# An antibody Fv against guanyl-specific ribonuclease Sa

The target is bacterial guanyl-specific ribonuclease Sa: MLAAGALAVTPGWARGPAIQDVGSVALAELPSEAQTTDRLIRAGGPFPYPKDGTVFGNRERLLPIKPRGHYREYTVKTPGARDRGARRIVCGGRPPTRPETCFYTGDHYASFRRIVY

The starting Fv, numbered sequentially along each chain: VH: EVTLKESGPALVKPTQTLTLTCTFSGFSLSTEELTVGWIRQPPGKALEWLANISPGDIKLYNPSLKNRLTISKDTSKNQVVLTMTNMDPVDTATYYCARGLSIENAVWGQGTMVTVSS VL: DIQMTQSPSSLSASVGDRVTITCLASEDIYYNLAWYQQKPGKAPKLLIYAADFLKSGVPSRFSGSGSGTDYTLTISSLQPEDFATYYCQQSFGQSVTFGGGTKVEIK

Predicted complex (target, then binder):
């Protein structure tokens, strides 16, 4: 839902590329595996999964629009799974150990919530 | 304010097991906020990474040495321990521990020289 | 296992010269590259992290650049205290790898 406050919304105004309401979630309310991944991101790796720390393209534009290379993806371990599972953290900004924002997905990038610290 | 100190034997005989301890001051391992690693350097040669222990007790080892290495931490003693089996004269090196390898607040110990000879 | 090829293995330069040291990774490391300075008998000191972020307190004549597999350390105006061996180090993937080192001698 687009905000209409002090930035006056006129009929037909274009949606801003940087405004995406993905919802939010406190880090402490995420699975313990997500909290471990957050600590590992801030520790700078190395990471246990080969794709961890690679560029996330944001091709479906579910996250705020940023230059290519802004976002990196990290696996959140799914207990008992032999593969990467569907859980991820995606963080944007540099350096990658102090990202500007991070987002959690439990459904393989189909939806995100912004992590609140 | 954060310091790391390596301790262990200066001399080891071939085939023996080396145990090195890294003791932290000014930083608590119970927080698990940073990765701790071991790196060695033979005299006059390049640095070689041995092992890391990361938040969540994630352990990674140099693939060429993984059968010989064990890394663990003891948060009650504020220590990280490296064990390396079947020592050989080619393992003669200075052994370093480091916290936060590759990030802004990296801290290295001063290193401890380990000589492997009969 | 990611291999790091560092060049040159040694160099000599005059005070004031621009010095460039290169590291090539065997695969993309996504800016997970650090540069260290080591003087004889001392532990390495971090200069650059995340490919191009200068560690606090490191002189601004040091800079890092690169992407993908190709990374460079530059010393814009070499000083007498820059005599040392320099190492690149990748921390991407499931291992850590150092380059072979570059010994910098000042004339």
């Amino acid at each position: 839902m687009l905000a209409a406050g002090a930035l006056a919304v006129t009929p037909g105004w274009a949606r801003g590329p940087a405004i995406q309401d993905v919802g939010s979630v406190a880090l402490a309310e995420l699975p313990s595996e997500a909290q471990t991944t957050d600590r590992l991101i801030r520790a700078g790796g190395p990471f246990p999964y080969p794709k961890d720390g690679t560029v996330f393209g944001n091709r479906e534009r579910l996250l705020p629009i940023k230059p290519r290379g802004h976002y990196r993806e990290y696996t959140v371990k799914t207990p008992g799974a032999r593969d990467r599972g569907a859980r991820r953290i995606v963080c944007g900004g540099r350096p990658p150990t102090r990202p500007e924002t991070c987002f959690y997905t439990g459904d393989h990038y189909a939806s995100f919530r912004r992590i609140v610290y | 304010e954060v310091t790391l100190k390596e301790s262990g034997p200066a001399l080891v005989k071939p085939t023996q097991t080396l145990t090195l301890t890294c003791t932290f001051s000014g930083f608590s391992l119970s927080t698990e906020e940073l990765t701790v690693g071991w790196i060695r350097q033979p005299p006059g040669k390049a640095l070689e990474w041995l092992a890391n222990i990361s938040p969540g007790d994630i352990k990674l080892y140099n693939p060429s040495l993984k059968n010989r290495l064990t890394i663990s931490k003891d948060t009650s003693k504020n220590q990280v321990v490296l064990t390396m089996t079947n020592m050989d004269p080619v393992d003669t090196a200075t052994y370093y521990c480091a916290r936060g390898l590759s990030i802004e607040n990296a801290v290295w110990g001063q290193g401890t020289m380990v000589t492997v000879s009969s | 296992d990611i291999q790091m090829t560092q060049s040159p293995s040694s160099l000599s330069a005059s005070v004031g010269d621009r010095v460039t040291i290169t590291c090539l990774a065997s695969e993309d490391i996504y800016y997970n590259l650090a540069w260290y300075q080591q003087k004889p008998g001392k532990a390495p000191k971090l200069l650059i992290y995340a490919a191009d972020f200068l560690k606090s307190g490191v002189p601004s004549r040091f800079s890092g650049s690169g992407s993908g597999t190709d990374y460079t350390l530059t010393i814009s105006s070499l000083q007498p205290e820059d005599f040392a061996t320099y190492y690149c180090q990748q921390s991407f993937g499931q291992s850590v790898t150092f380059g072979g080192g570059t010994k910098v001698e000042i004339k």

Every structure here is modelled, and every binding outcome is a prediction drawn from those models, not a measurement.

## CDR-H3, CDR-L3 and the target's glycine-rich loop

The first trial combines heavy S102T and light F92H. Heavy S102 has no consistent contact with the target, while light F92 rests against target G53 and T54. Under these mutations, the interface is predicted to become stronger. Heavy T102 hydrogen-bonds to the backbone of target G44, and light H92 only brushes the loop. The branched threonine may hold its hydroxyl in a better position, though either mutation could be responsible. This variant becomes the current lead.

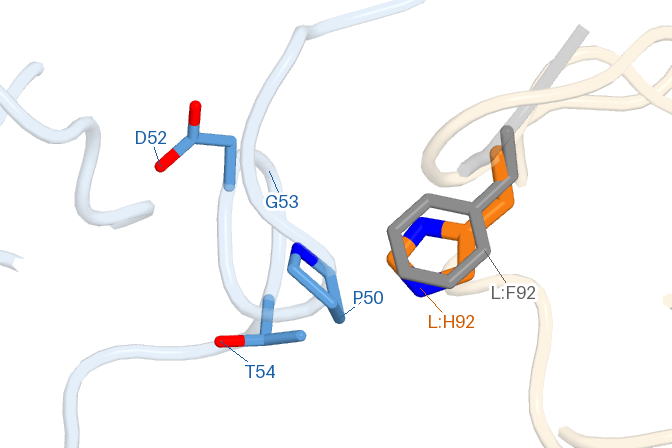
Light F92H beside target P50, D52, G53 and T54, with the old side chain gray, the new one orange and the target blue. Only one of the repeated predictions is pictured each time, with dashes for its possible hydrogen bonds; some don't hold up in repeat predictions, and the text doesn't count them.

Trial 2 makes light S91R and G93M. S91 grazes target P46, and G93 shares a backbone hydrogen bond with target F47. The variant complex is predicted to bind far less tightly than the current lead. No reliable pose emerges to explain this, but two long side chains may be hard to fit where the backbones approach so closely. Both mutations are dropped.

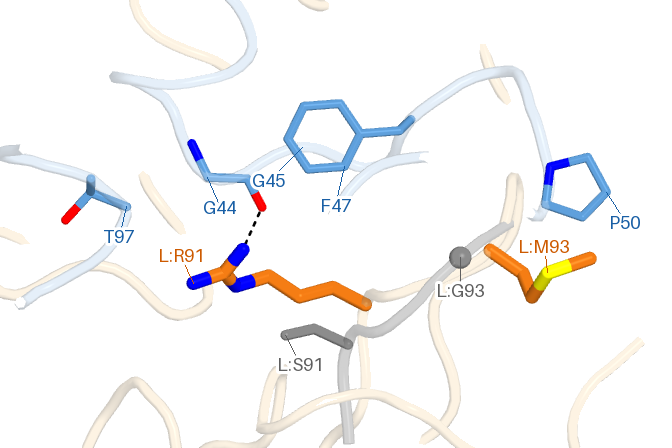
Light S91R and G93M with target G44, G45, F47, P50 and T97.

## The heavy chain around target P46

Trial 3 pairs heavy L60I with heavy I103F. L60 lies against target P46, and I103 against target A43 and T97. With these mutations, the modelled binder appears to bind much less tightly, and it is set aside. Its placement is uncertain. Both positions stay hydrophobic, which suggests a problem of shape or size at one or both.

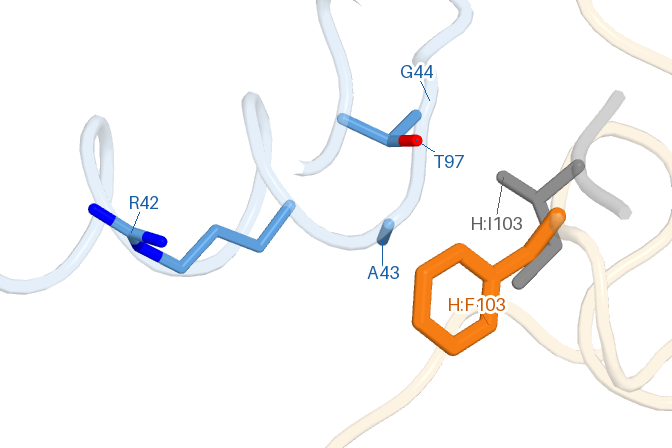
Heavy I103F with target R42, A43, G44 and T97.

Trial 4 introduces heavy L60R, at the contact with target P46, and light Y31H, where the tyrosine skims target R72 and R94. Under this pair, the predicted interface is neither clearly stronger nor weaker, so the current lead stays. Heavy R60 still meets P46, plausibly through its aliphatic stem, and light H31 remains as peripheral as the tyrosine. Light V96 loses its own contact with P46.

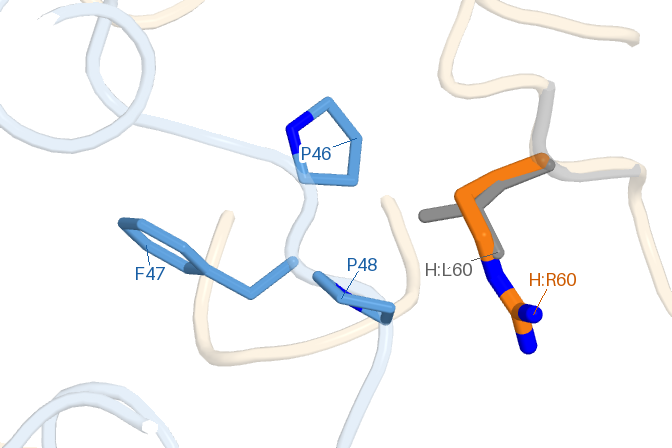
Heavy L60R with target P46, F47 and P48.

Trial 5 makes heavy S54Y and E104W. S54 sits just within reach of target L40, G45 and P46, and E104 forms a salt bridge with target R98. The resulting complex is expected to bind far less tightly than the current lead, which is retained. The variant has no dependable pose. Tryptophan cannot replace the salt bridge, and either new aromatic group might crowd the interface.

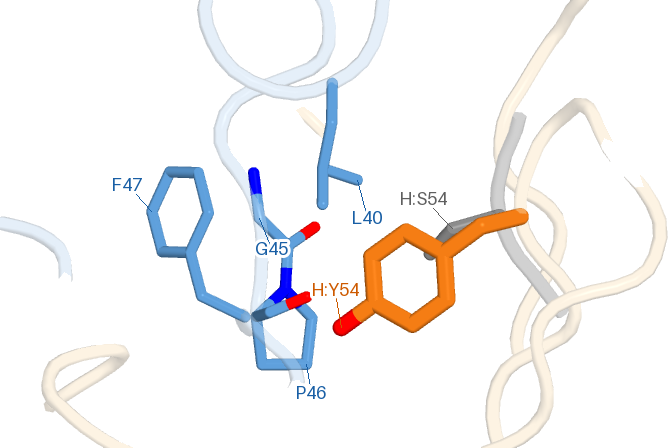
Heavy S54Y, laid onto the current lead's pose, with target L40, G45, P46 and F47.

Trial 6 joins heavy L60D to light Y30F. The leucine covers target P46, while the tyrosine lies on target T54 and V55 and has a backbone hydrogen bond with target R72. With both mutations, the binder appears in the model to hold the target much less tightly, and neither is kept. Its contacts cannot be assigned with confidence. A short, charged aspartate against a proline ring is a plausible cause, but this trial does not separate the two.

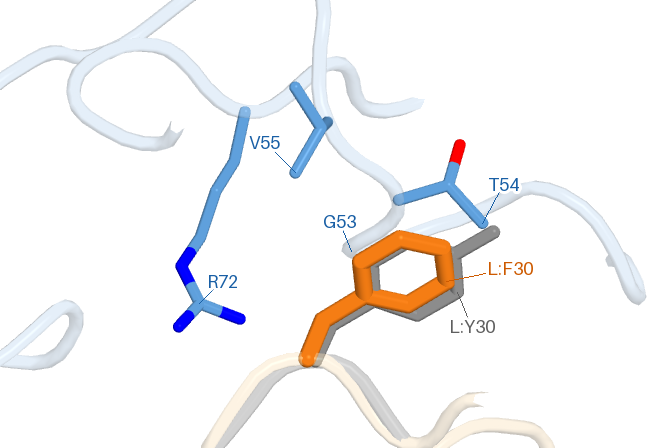
Light Y30F, laid onto the current lead's pose, with target G53, T54, V55 and R72.

Trial 7 tests heavy L60K, again at target P46, with light A51T, where the alanine only grazes target R94. Under these mutations, the interface is predicted to become far weaker, and the current lead stands. Again there is no trustworthy pose. Since arginine is tolerated at heavy position 60, positive charge alone is an unlikely explanation. Lysine may pack less well, or threonine may disturb CDR-L2.

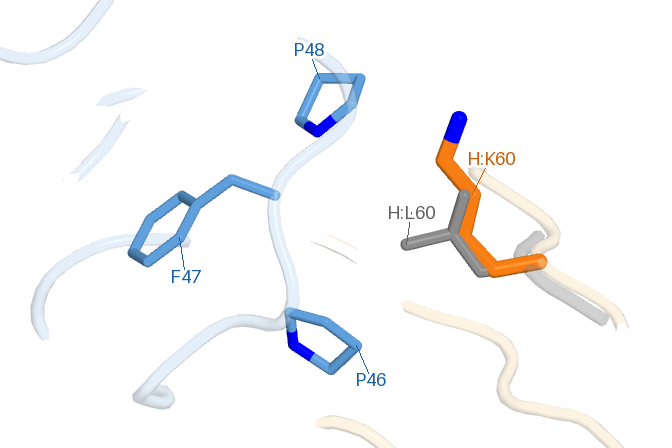
Heavy L60K, laid onto the current lead's pose, with target P46, F47 and P48.

## CDR-L1 and the two CDR3 loops

Trial 8 makes the single mutation light Y31E, replacing the tyrosine at the fringe of target R72 and R94. The variant complex is predicted to bind far more tightly than the current lead, and takes its place. Light E31 forms a salt bridge with R72. Charge complementarity is the likely reason, as neither tyrosine nor histidine engages these arginines closely.

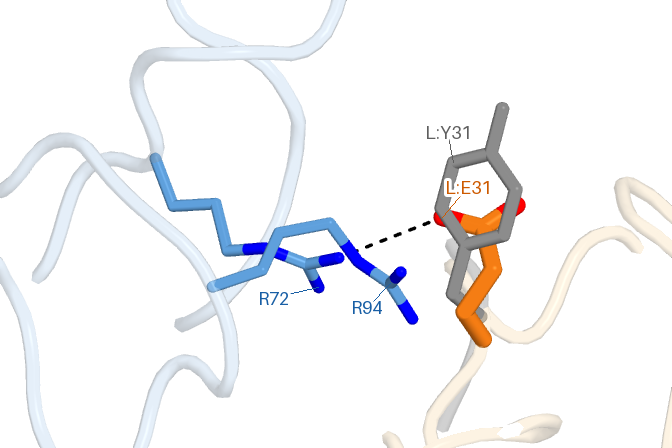
Light Y31E with target R72 and R94.

Trial 9 combines heavy L101F and light H92G. The leucine has no lasting target contact, and the histidine lightly touches target P50, D52, G53 and T54. With this pair, the modelled binder appears to bind more tightly, and it becomes the current lead. Heavy F101 still lacks a steady contact, and light G92 only brushes D52. Nearby, heavy T102 gains a hydrogen bond to the backbone of target G45, and heavy I103 settles on target A43 while leaving T97. The benefit may therefore be indirect, through loop conformation, and cannot be assigned to either mutation.

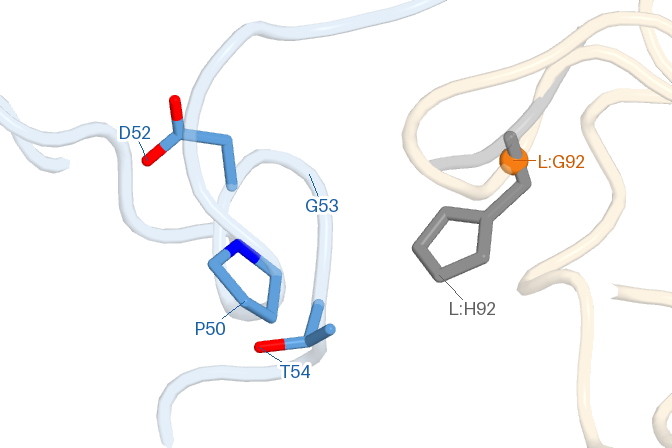
Light H92G with target P50, D52, G53 and T54.

Trial 10 makes heavy I103F alone, at the contact with target A43. Under this mutation, the computed interface becomes much weaker, so isoleucine stays. The phenylalanine reaches both target A43 and T97, but heavy I58 loses contact with target L40. The larger ring may push the heavy chain out of register, and could also account for the outcome of trial 3.

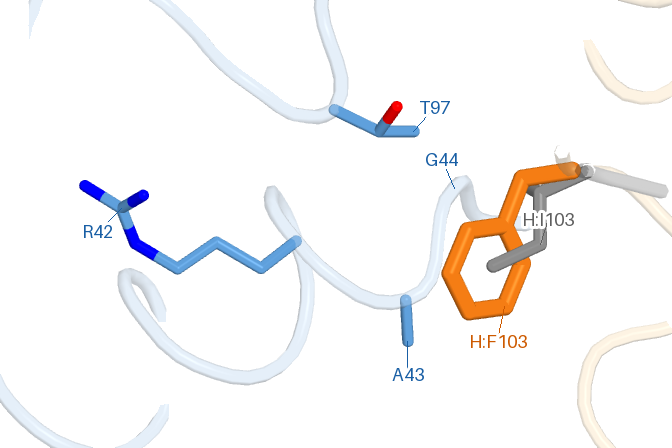
Heavy I103F with target R42, A43, G44 and T97.

Trial 11 pairs light Y30L with light Q94V. Y30 contacts target T54, V55 and R72, while Q94 lies along target P48, Y49 and P50 and hydrogen-bonds to the P48 backbone. This complex is predicted to bind far less tightly than the current lead and is discarded. Light L30 preserves the tyrosine's contacts, but light V94 loses the hydrogen bond and scarcely reaches the loop. Among other shifts, heavy T102 and light S91 lose their interactions with target G45. Removing the long, polar glutamine is the likelier cause, though it is not tested alone.

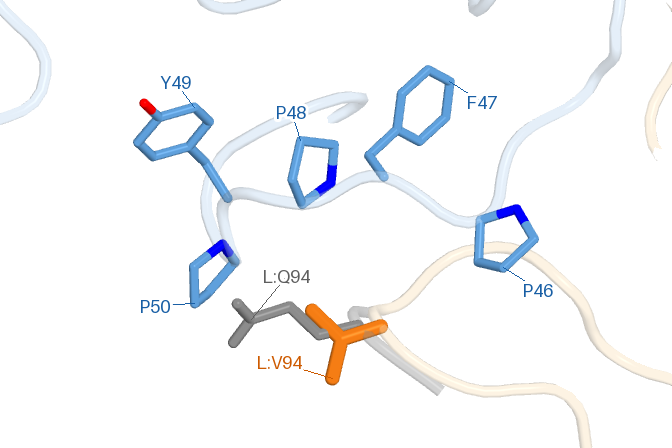
Light Q94V with target P46, F47, P48, Y49 and P50.

## CDR-L2 and the target's R94–R98 loop

Trial 12 makes light A50Y and F53D. A50 has a backbone hydrogen bond with target R94, and F53 lies across target R94 and P95. With these mutations, the binder is expected to bind much less tightly, and both are dropped. Locally the contacts look favorable: light Y50 keeps the hydrogen bond and meets target P95 and P96, while light D53 forms a salt bridge with R94. However, light Y49 loses both its packing against P95 and its hydrogen bond to target R98. The new contacts probably do not repay those displaced.

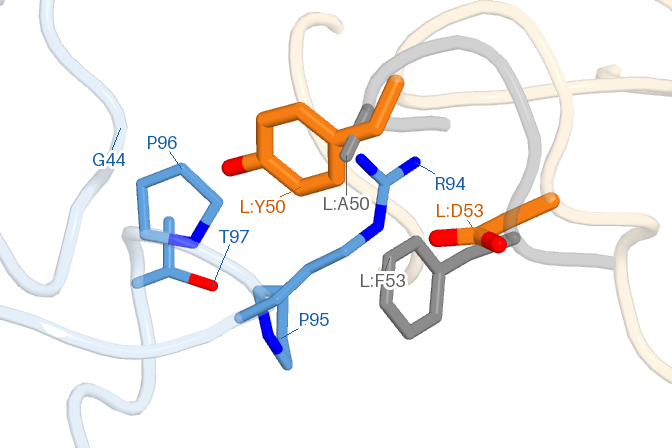
Light A50Y and F53D with target G44, R94, P95, P96 and T97.

Trial 13 combines light F53L, at the same contact with target R94 and P95, and light S95D, where the serine grazes target P46. Under this pair, the interface is predicted to become far weaker, leaving the current lead unchanged. Light L53 retains only P95, and light D95 stays marginal. The hydrogen bond from light Y49 to target R98 is again lost, as is that from heavy T102 to target G45. The phenyl ring may help seat this loop, although the added charge could also carry a cost.

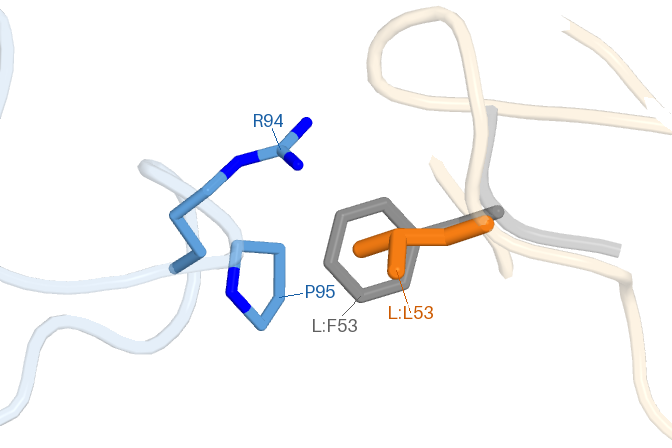
Light F53L with target R94 and P95.

## The CDR1 loops beside target R39 and R72

Trial 14 makes heavy E33V and T35H. E33 lies against R39 in the target helix and forms a salt bridge with it, while T35 just reaches target A43 and G44. The variant complex is predicted to bind about as tightly as the current lead and is not carried forward. The salt bridge disappears, but heavy H35 and L34 now pack against A43, which may offset the loss.

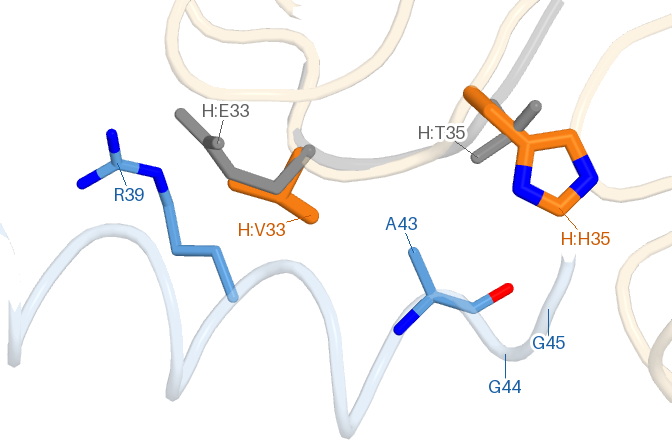
Heavy E33V and T35H with target R39, A43, G44 and G45.

Trial 15 tests light Y30F alone, removing the hydroxyl from the ring that rests on target T54 and V55. With this mutation, the modelled binder appears to bind about as tightly, and the tyrosine stays. Phenylalanine keeps that packing and the backbone hydrogen bond with target R72, although heavy N52 loses contact with target P46. The hydroxyl seems dispensable, which points to heavy L60D as the likelier liability in trial 6.

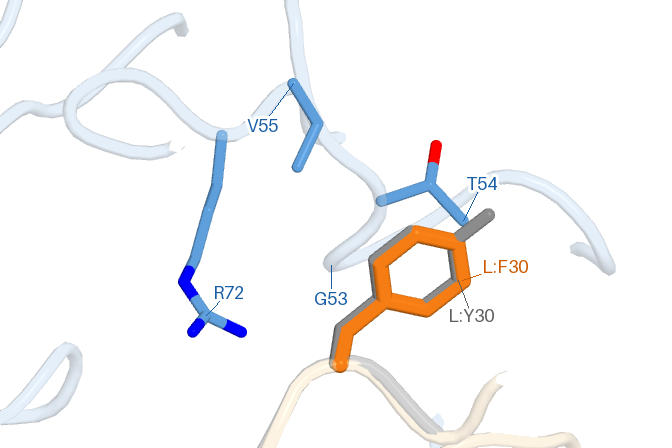
Light Y30F with target G53, T54, V55 and R72.

Trial 16 combines light Y30R and F53W, replacing the ring on target T54 and V55 and the ring on target R94 and P95. The complex is predicted to bind less tightly than the current lead, so neither mutation is kept. Light R30 hydrogen-bonds to the backbones of target D52 and G53, but leaves V55 and brings a positive charge close to target R72. Light W53 retains only P95. Repulsion and lost packing, including some in CDR-H2, probably outweigh the gains, among them a salt bridge from light D28 to R72.

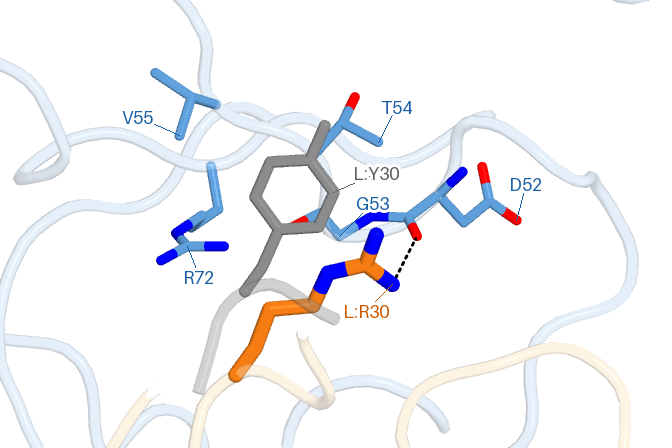
Light Y30R with target D52, G53, T54, V55 and R72.

## The interface as a whole

The best design is the trial 9 variant, predicted to bind far more tightly than the start. It differs from the start by heavy L101F and S102T and light Y31E and F92G.

Its sequence: VH: EVTLKESGPALVKPTQTLTLTCTFSGFSLSTEELTVGWIRQPPGKALEWLANISPGDIKLYNPSLKNRLTISKDTSKNQVVLTMTNMDPVDTATYYCARGFTIENAVWGQGTMVTVSS VL: DIQMTQSPSSLSASVGDRVTITCLASEDIYENLAWYQQKPGKAPKLLIYAADFLKSGVPSRFSGSGSGTDYTLTISSLQPEDFATYYCQQSGGQSVTFGGGTKVEIK

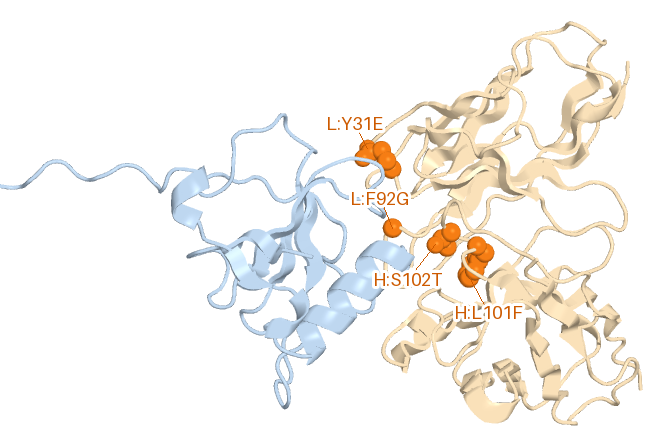
The whole final complex, with the target pale blue, the binder pale orange and the side chains that differ from the start as orange spheres.

The predictions favor acidic side chains facing the target's arginines. Light E31 opposite R72 has the clearest support. Light D52 pairs with R94, heavy E104 with R98 and heavy E33 with R39, though the last pairing seems replaceable by nearby packing.

Along the target's glycine-rich loop, they favor hydrogen bonds to the backbone, from heavy T102 and light G93 and Q94, with no need for bulk at light position 92. Packing calls for matched shapes: isoleucine at heavy 103, leucine or a comparable aliphatic surface at heavy 60, tyrosine or phenylalanine at light 30, and light F53 and Y49 together against target P95.

They disfavor phenylalanine at heavy 103. Less certainly, since the evidence comes from paired mutations, they also disfavor aspartate at heavy 60, long side chains at light 91 and 93, a short nonpolar residue at light 94, positive charge beside target R72, and CDR-L2 mutations that draw light Y49 away from target R98.